User: My starting design is a nanobody against LptE, an LPS-assembly lipoprotein from Burkholderiales.

Target: MPGRRALMASLLAGAGLGACGFKLRGATELPFSRIALAGFAPHSPLAEELRRTLAHSAEVVASPAQAQVVLFALSDRRERSVVASTTAGQVRELTLRVRLEFKLATPGGRELIAPTELLLSRDMSYTETFALGKEYEEAQLMKAMQTDIVEQLMRRLAHVKGLAG

Starting binder: QVKLEESGGGLVQAGRSLRLSCAASEHKYPIIYIGWFRQAPGKERESVAVIEAADGSTSYADSVKGRFTISRDNAKKTLYLQMNSLKPEDTAVYYCAAFYSSSELPSSWGQGTQVTVSS

A model of the two together, with the target as the first chain:
């Protein structure tokens, strides 16, 4: 039988090849190891997703005084606008928006990212036959926009400069 | 914006105590948190202790936990920092500051008060 070293080398080579072309979405490398969130509402869905995503790459600390950076939520909103309706007032088209306005600073107040708005929108149309399915579709569109905003935010955090100062 | 004025700094022997005060003006914009910060010579300003506006919870830097206490008198519009068991490493200019929940307002900072702790 080939030695156990040959089997281990084959397994390592296979694992190495699989890992080389793969990037985990939640494995974004950050230039800091401790971050605090401030200004989010207690049960913000965006903040909950952001905490989970950050936890793959950094410690999310409760206390700004113990963080290396503080992410401030200046606005965190979900919006609906009726774009079209029938003459009887039935909704035919909505615009859905997820809006985050944020900044990043050191605990000592030095600004690392100036106030920045991330805004996504999606149009959604109704058919008369599936109103209940449209509530589910609306929730899925909002969730997808929220996830996209979290991903955009993670990319900005990954490129932060000036933390050594 | 709030106007902030610190007082109570000075020269003090290691192991002793000081209490800093920060007088705050009336303000109309929501604050995310308010707290004490310090800057030692040649170092970046750091957070010492903060009060979160939403629930009144307090947090402290590890270097001061157990020795410093932040408190607030809402009737007098005054923020305090009680500094016990002072060490030479606590020597710094101490600032109070407020951080707003508005993108159009920068944080407000006081002028600072010097604390010097001798051996």
């Amino acid at each position: 039988m080939p030695g156990r070293r040959a089997l281990m080398a084959s397994l390592l080579a296979g694992a190495g090849l699989g890992a080389c072309g793969f990037k985990l979405r939640g494995a974004t490398e950050l230039p800091f190891s401790r971050i605090a969130l401030a200004g989010f509402a207690p049960h913000s869905p965006l903040a909950e997703e952001l905490r989970r995503t950050l936890a793959h790459s950094a410690e999310v600390v409760a206390s700004p005084a113990q963080a290396q950076v503080v992410l401030f939520a200046l606005s965190d909103r979900r919006e609906r606008s009726v774009v079209a309706s029938t003459t009887a007032g039935q909704v035919r088209e909505l615009t859905l928006r997820v809006r985050l306005e944020f900044k990043l600073a050191t605990p000592g107040g030095r600004e690392l990212i100036a106030p920045t708005e991330l805004l996504l929108s999606r149009d959604m149309s109704y058919t008369e036959t599936f109103a209940l399915g449209k509530e589910y579709e609306e929730a899925q569109l909002m969730k997808a926009m929220q996830t996209d905003i979290v991903e955009q935010l993670m990319r900005r955090l990954a490129h932060v400069k000036g933390l050594a100062g | 914006q709030v106007k902030l004025e610190e007082s109570g700094g000075g020269l003090v022997q290691a192991g002793r105590s000081l209490r800093l005060s920060c007088a705050a003006s009336e303000h109309k914009y929501p604050i995310i948190y308010i707290g004490w910060f310090r800057q030692a010579p040649g170092k970046e300003r750091e957070s010492v202790a903060v009060i979160e506006a939403a629930d009144g919870s307090t947090s402290y830097a590890d270097s001061v936990k157990g020795r410093f206490t932040i408190s607030r008198d809402n009737a007098k519009k005054t923020l305090y920092l009680q500094m016990n068991s002072l060490k030479p490493e606590d020597t710094a200019v101490y600032y109070c500051a407020a951080f707003y929940s508005s993108s159009e307002l920068p944080s407000s900072w006081g002028q600072g008060t010097q604390v010097t702790v001798s051996s």

How does it sit?

Advisor: Every structure and binding outcome here is a computational prediction, not a measurement. Numbering is sequential along each chain, not by an antibody scheme.

The binder's I32 and Y33 (CDR1) and F99 (CDR3) gather around the target's F72, on a strand. Its CDR2 meets the target's S63 and P64, where a short helix begins. Its framework lies against the target loop from T106 to R110, with binder E44 forming a salt bridge to R110.

User: Binder F99 rests on the target's F72 and G109, while S101 grazes target L74. How would F99→W/S101→V change engagement?

Advisor: It is predicted to weaken engagement sharply. The mutant has no reliable pose, so its contacts are unknown. Tryptophan may be too large for that space, though valine could also be responsible. The start remains the current lead.

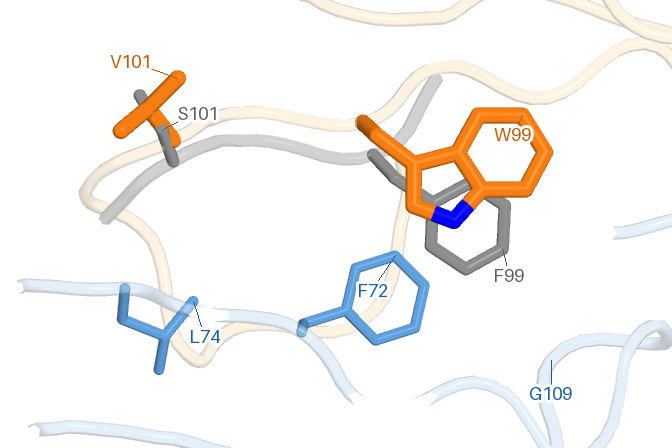
F99→W/S101→V overlaid on the starting pose near target F72, L74 and G109, with old side chains gray, new ones orange and target residues blue. Each close-up shows one of several predicted models, with close polar atoms joined by dashes; the text follows the consensus of the predictions, so the two can differ.

User: Binder Y33 lies against target A38, P64 and F72, and Y100 brushes target L74. Explain briefly how Y33→F/Y100→I changes binding.

Advisor: It badly erodes predicted binding. F33 keeps A38 and P64 but loses F72, and I100 only skims target K103. Binder D62 also loses its hydrogen bond to target Q66. Removing a hydroxyl at one site and a ring at the other may shift the whole binder.

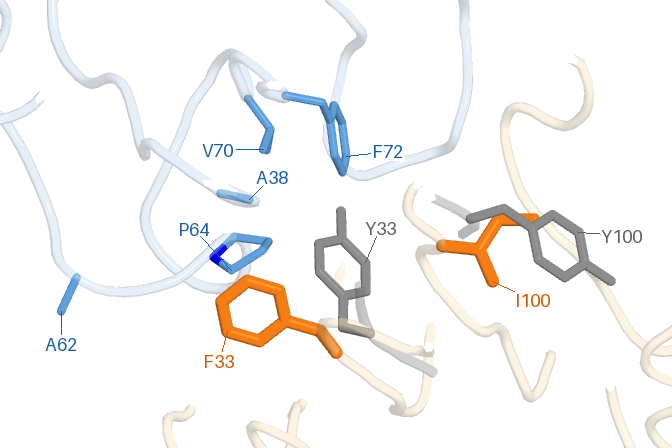
Y33→F/Y100→I with target A38, P64 and F72.

User: Binder I32 contacts target A38, G39 and F72, and S59 hydrogen-bonds to target S63. What's I32→V/S59→P likely to do?

Advisor: Likely diminish binding greatly, according to the prediction. The shorter valine no longer reaches F72, and proline touches S63 but has no hydroxyl to bond with it. The binder also loses contacts at target P64, Q66 and P107, so the effect seems to spread.

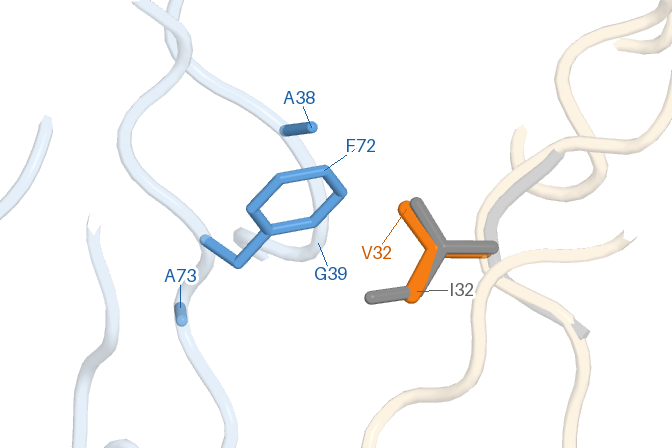
I32→V with target A38, G39 and F72.

User: Binder Y33 and V50 both touch target P64, and S103 hydrogen-bonds to target E101. Does Y33→F/V50→L/S103→W disrupt association?

Advisor: Yes, predicted association is severely disrupted, and no dependable pose emerges. Leucine might crowd P64, and tryptophan replaces a small polar group with a bulky ring, but the effects cannot be separated.

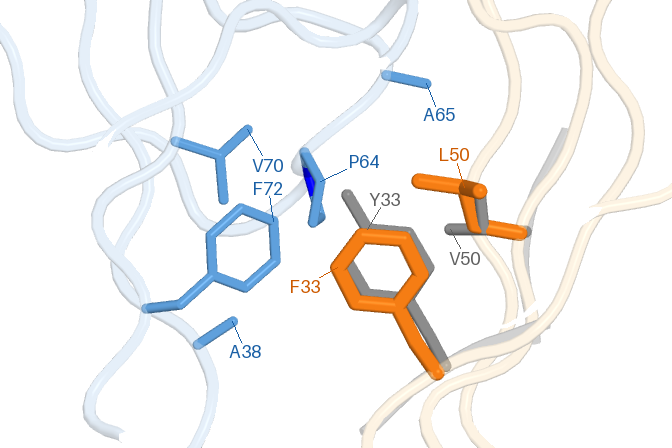
Y33→F/V50→L with target A38, P64 and F72.

User: Besides binder Y33 on target P64 and S59 on target S63, there is binder E52, which grazes target A62 and P64. How would Y33→L/E52→N/S59→W change engagement?

Advisor: Modelled engagement is far weaker, and the binder's placement is uncertain. Losing the ring at 33 while adding a large one at 59 plausibly spoils the fit around the helix.

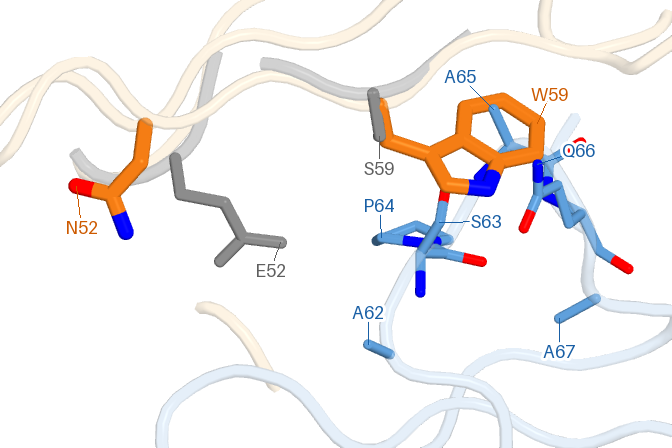
S59→W/E52→N overlaid on the starting pose near target A62, S63 and P64.

User: Binder S102 lightly touches target L74, and S103 bonds to target E101. How does S102→P/S103→P change binding?

Advisor: It is expected to erode binding heavily. No trustworthy pose is found. Proline restricts the backbone, so adjacent prolines may force CDR3 into an unsuitable shape.

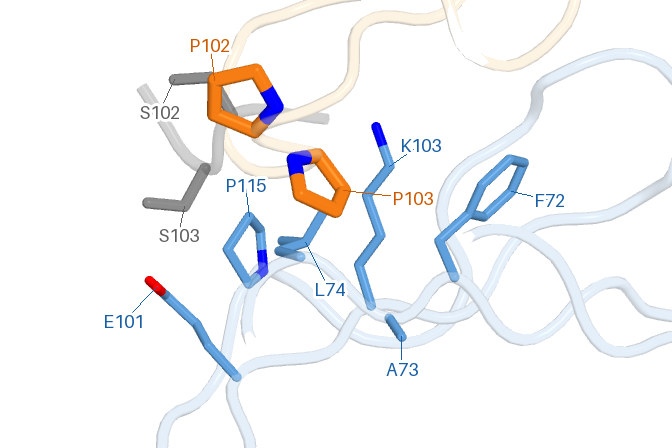
S102→P/S103→P overlaid on the starting pose near target L74, E101 and P115.

User: Binder E52 skims target A62 and P64, and F99 sits on target F72 and G109. What's E52→L/F99→W likely to do?

Advisor: Likely diminish predicted binding by a wide margin, again without a settled pose. F99→W has now fared poorly with different partners, which suggests crowding at 99 without proving it.

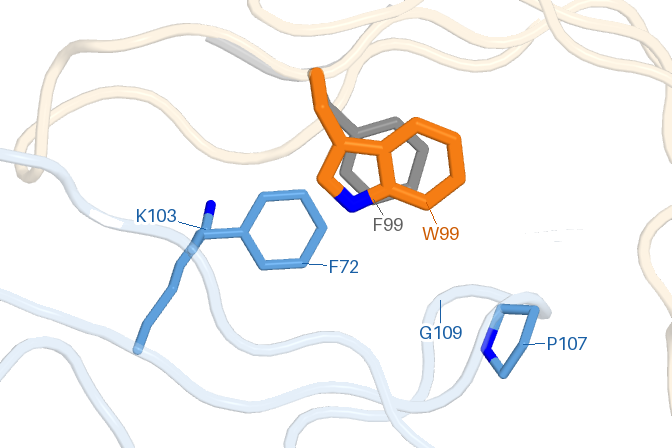
F99→W with target F72, P107 and G109.

User: Binder Y100 brushes target L74, and S107 has no steady target contact. Does Y100→F/S107→P disrupt association?

Advisor: No, association is predicted to improve, and this mutant becomes the current lead. F100 still only brushes L74, and the new proline grazes target K103. Such faint contacts don't explain the gain, though proline may help hold CDR3 in a useful shape.

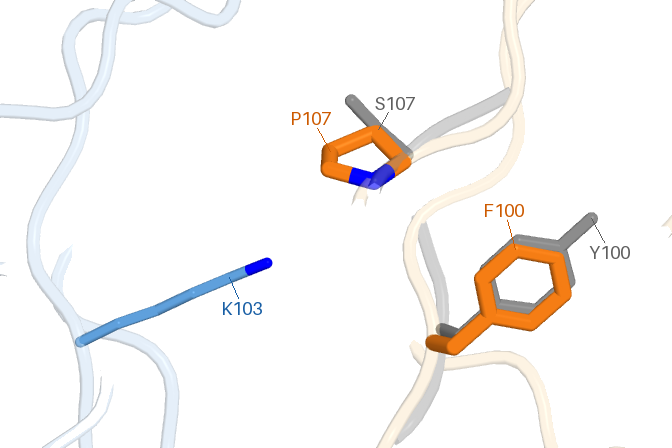
Y100→F/S107→P with target K103.

User: In the current lead, binder Y33 contacts target A38, P64 and F72, and S101 skims target L74. How would Y33→W/S101→P change engagement?

Advisor: It weakens computed engagement greatly, so the current lead stays. W33 keeps A38 and P64 and reaches target S63 and V70, but leaves F72. P101 only grazes target G39, and binder I32 loses both G39 and F72. The larger ring may pull CDR1 away from its hydrophobic patch.

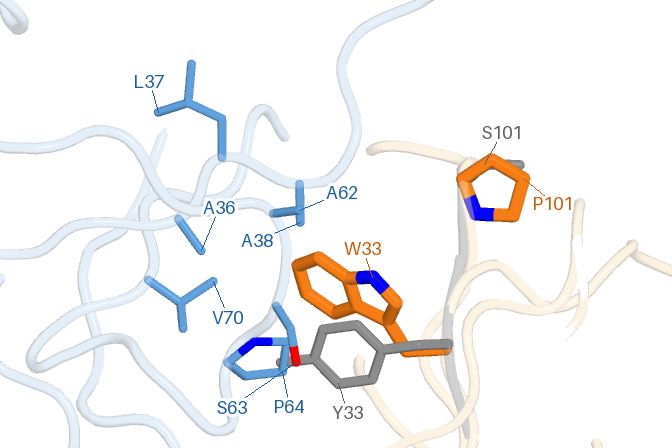
Y33→W/S101→P near target A38, S63, P64 and V70, with the earlier binder overlaid on the mutant's pose.

User: Binder A53 has no steady contact, S101 skims target L74, and S103 now rests on target P115. How does A53→G/S101→K/S103→P change binding?

Advisor: It boosts predicted binding, and all these substitutions join the current lead. Binder K101 hydrogen-bonds to the backbone of target G39 and lies against L74, which binder P103 also contacts. G53 makes no steady contact, and binder S59 loses its packing against target S63.

Lysine plausibly suits this spot because its long hydrocarbon stem can cover a leucine while its amine reaches a backbone oxygen. Still, no substitution can be credited alone.

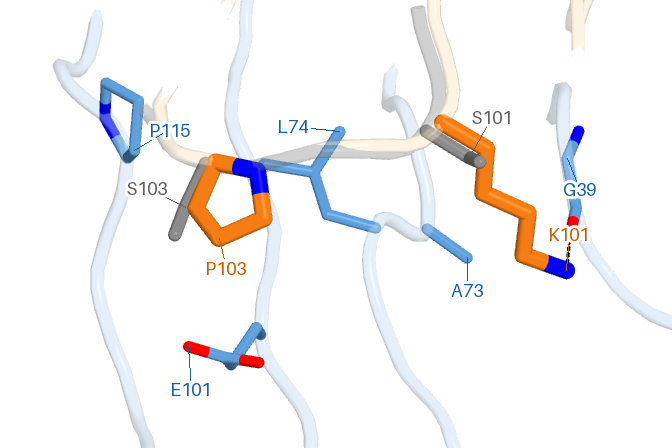
S101→K/S103→P with target G39, L74 and E101.

User: Binder S102 grazes target L74, binder P103 sits against it, and binder P107 brushes target K103. What's S102→V/P103→N/P107→W likely to do?

Advisor: Likely diminish binding substantially in the model. W107 spreads over target F72, K103, A105 and G109, but binder F99 loses G109. N103 leaves L74 and only skims target E101 and P115, while V102 still grazes L74. The added contacts may not make up for displaced packing and the loss of both prolines' rigidity.

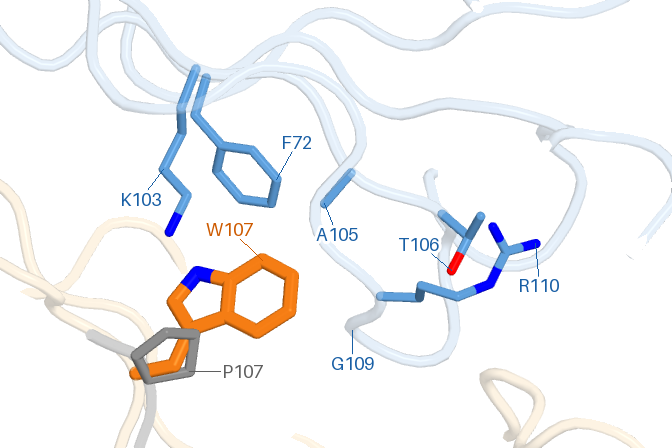
P107→W with target F72, K103, A105 and G109.

User: Binder E52 just reaches target P64, and L105 just reaches target K103. Does E52→F/L105→A disrupt association?

Advisor: No, predicted association is promoted, making this the current lead. F52 settles against P64, binder S59 regains its packing on target S63, and A105 has no steady contact. Aromatic rings stack well on proline, which could explain why phenylalanine fares better than the earlier asparagine or leucine, although each came with other changes.

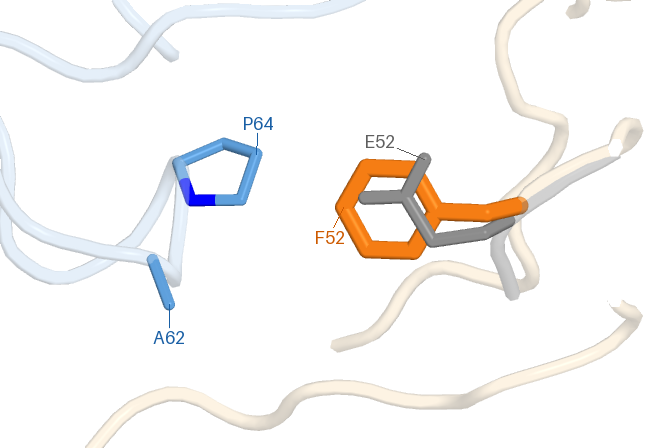
E52→F with target A62 and P64.

User: Binder I32 still contacts target A38, G39 and F72, and S102 brushes target L74. How would I32→L/S102→R change engagement?

Advisor: Engagement is expected to be much weaker, with no convincing pose. Leucine branches differently from isoleucine, and arginine brings bulk and charge beside a hydrophobic residue. Either could spoil the fit.

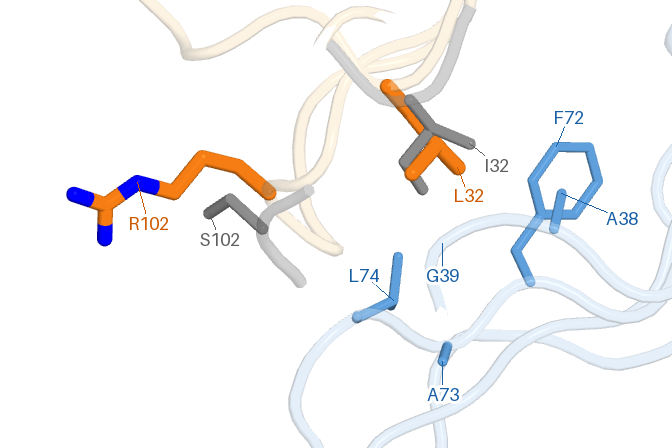
I32→L/S102→R with target A38, F72 and L74.

User: Binder I32 and Y33 share target A38 and F72, with I32 also on G39 and Y33 on P64. How does I32→L/Y33→L change binding?

Advisor: It erodes modelled binding severely. Both leucines keep only F72, and binder E44 loses its hydrogen bond to target T106. This patch appears to need particular shapes as well as hydrophobicity.

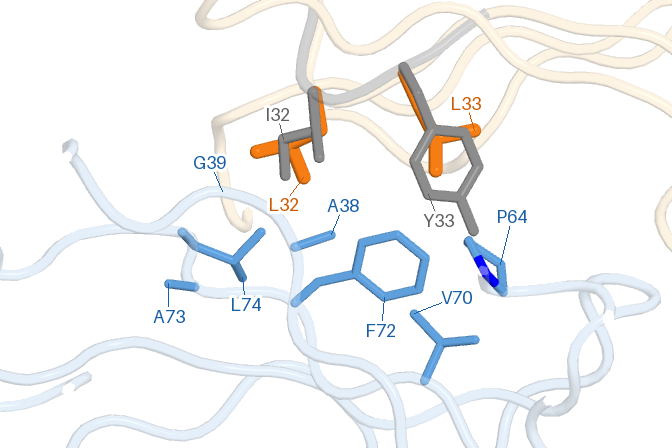
I32→L/Y33→L with target A38, G39, P64 and F72.

User: Binder F99 lies on target F72 and G109, and S102 grazes target L74. What's F99→Y/S102→M likely to do?

Advisor: Likely diminish it a great deal, as predicted, and the pose is unresolved. Tyrosine, like tryptophan, adds size and a polar group where there may be room for neither. Methionine at 102 could equally be the cause.

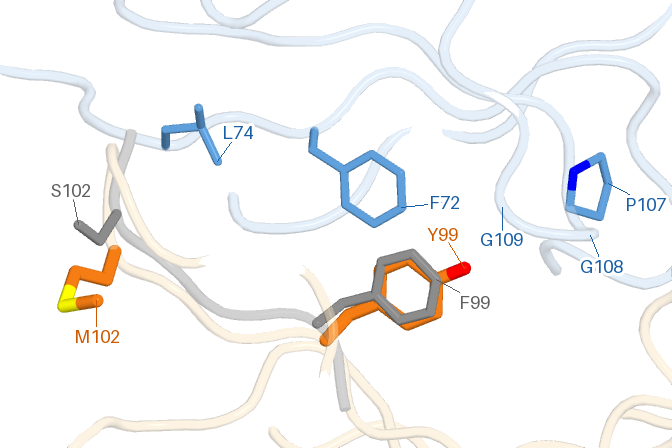
F99→Y/S102→M with target F72, L74 and G109.

User: Binder Y33 contacts target A38, P64 and F72, S102 skims target L74, and P103 rests on target L74 and E101. Does Y33→S/S102→K/P103→L disrupt association?

Advisor: Yes, computed association is strongly disrupted, leaving no credible pose. Serine gives up the ring that spans the patch, and the other substitutions may reshape CDR3 beside L74.

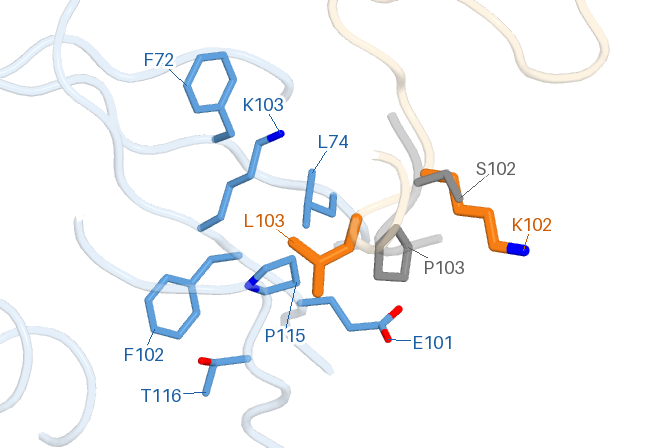
S102→K/P103→L overlaid on the current lead's pose near target L74, E101 and P115.

User: Which design comes out best, and what does this target want from a binder?

Advisor: The best carries E52→F/A53→G/Y100→F/S101→K/S103→P/L105→A/S107→P. It is predicted to bind far better than the start, with a confidently modelled interface.

Final binder: QVKLEESGGGLVQAGRSLRLSCAASEHKYPIIYIGWFRQAPGKERESVAVIFGADGSTSYADSVKGRFTISRDNAKKTLYLQMNSLKPEDTAVYYCAAFFKSPEAPPSWGQGTQVTVSS

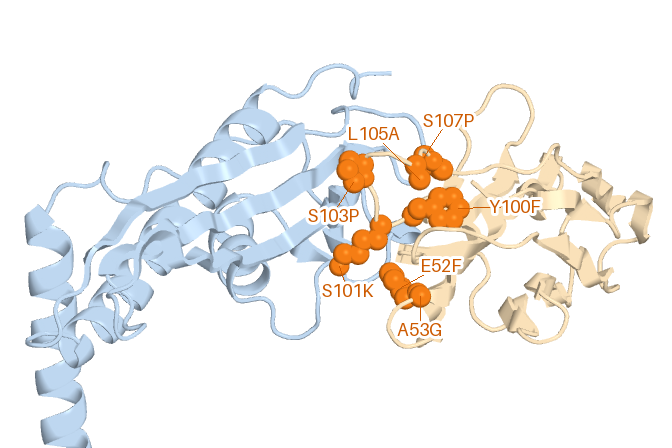
The whole final complex, with the target pale blue, the binder pale orange and side chains that differ from the start as orange spheres.

The predictions favor keeping binder I32, Y33 and F99 as a closely fitted hydrophobic cluster around target F72. They also favor keeping the binder's polar contacts: S59 with target S63, D62 with Q66, E44 with T106 and R110, and R45 with the G108 backbone.

Around that core, they favor an aromatic ring at binder 52 against target P64, a lysine at binder 101 reaching across target L74 to G39, and prolines at binder 103 and 107. These arrived in groups, so their individual value is inferred.

The predictions argue against replacing binder 32, 33 or 99, even with close relatives, against tryptophan at the positions tried, and against anything larger than serine at binder 102. Every mutant with such a change fares far worse in the models, though none tests it alone.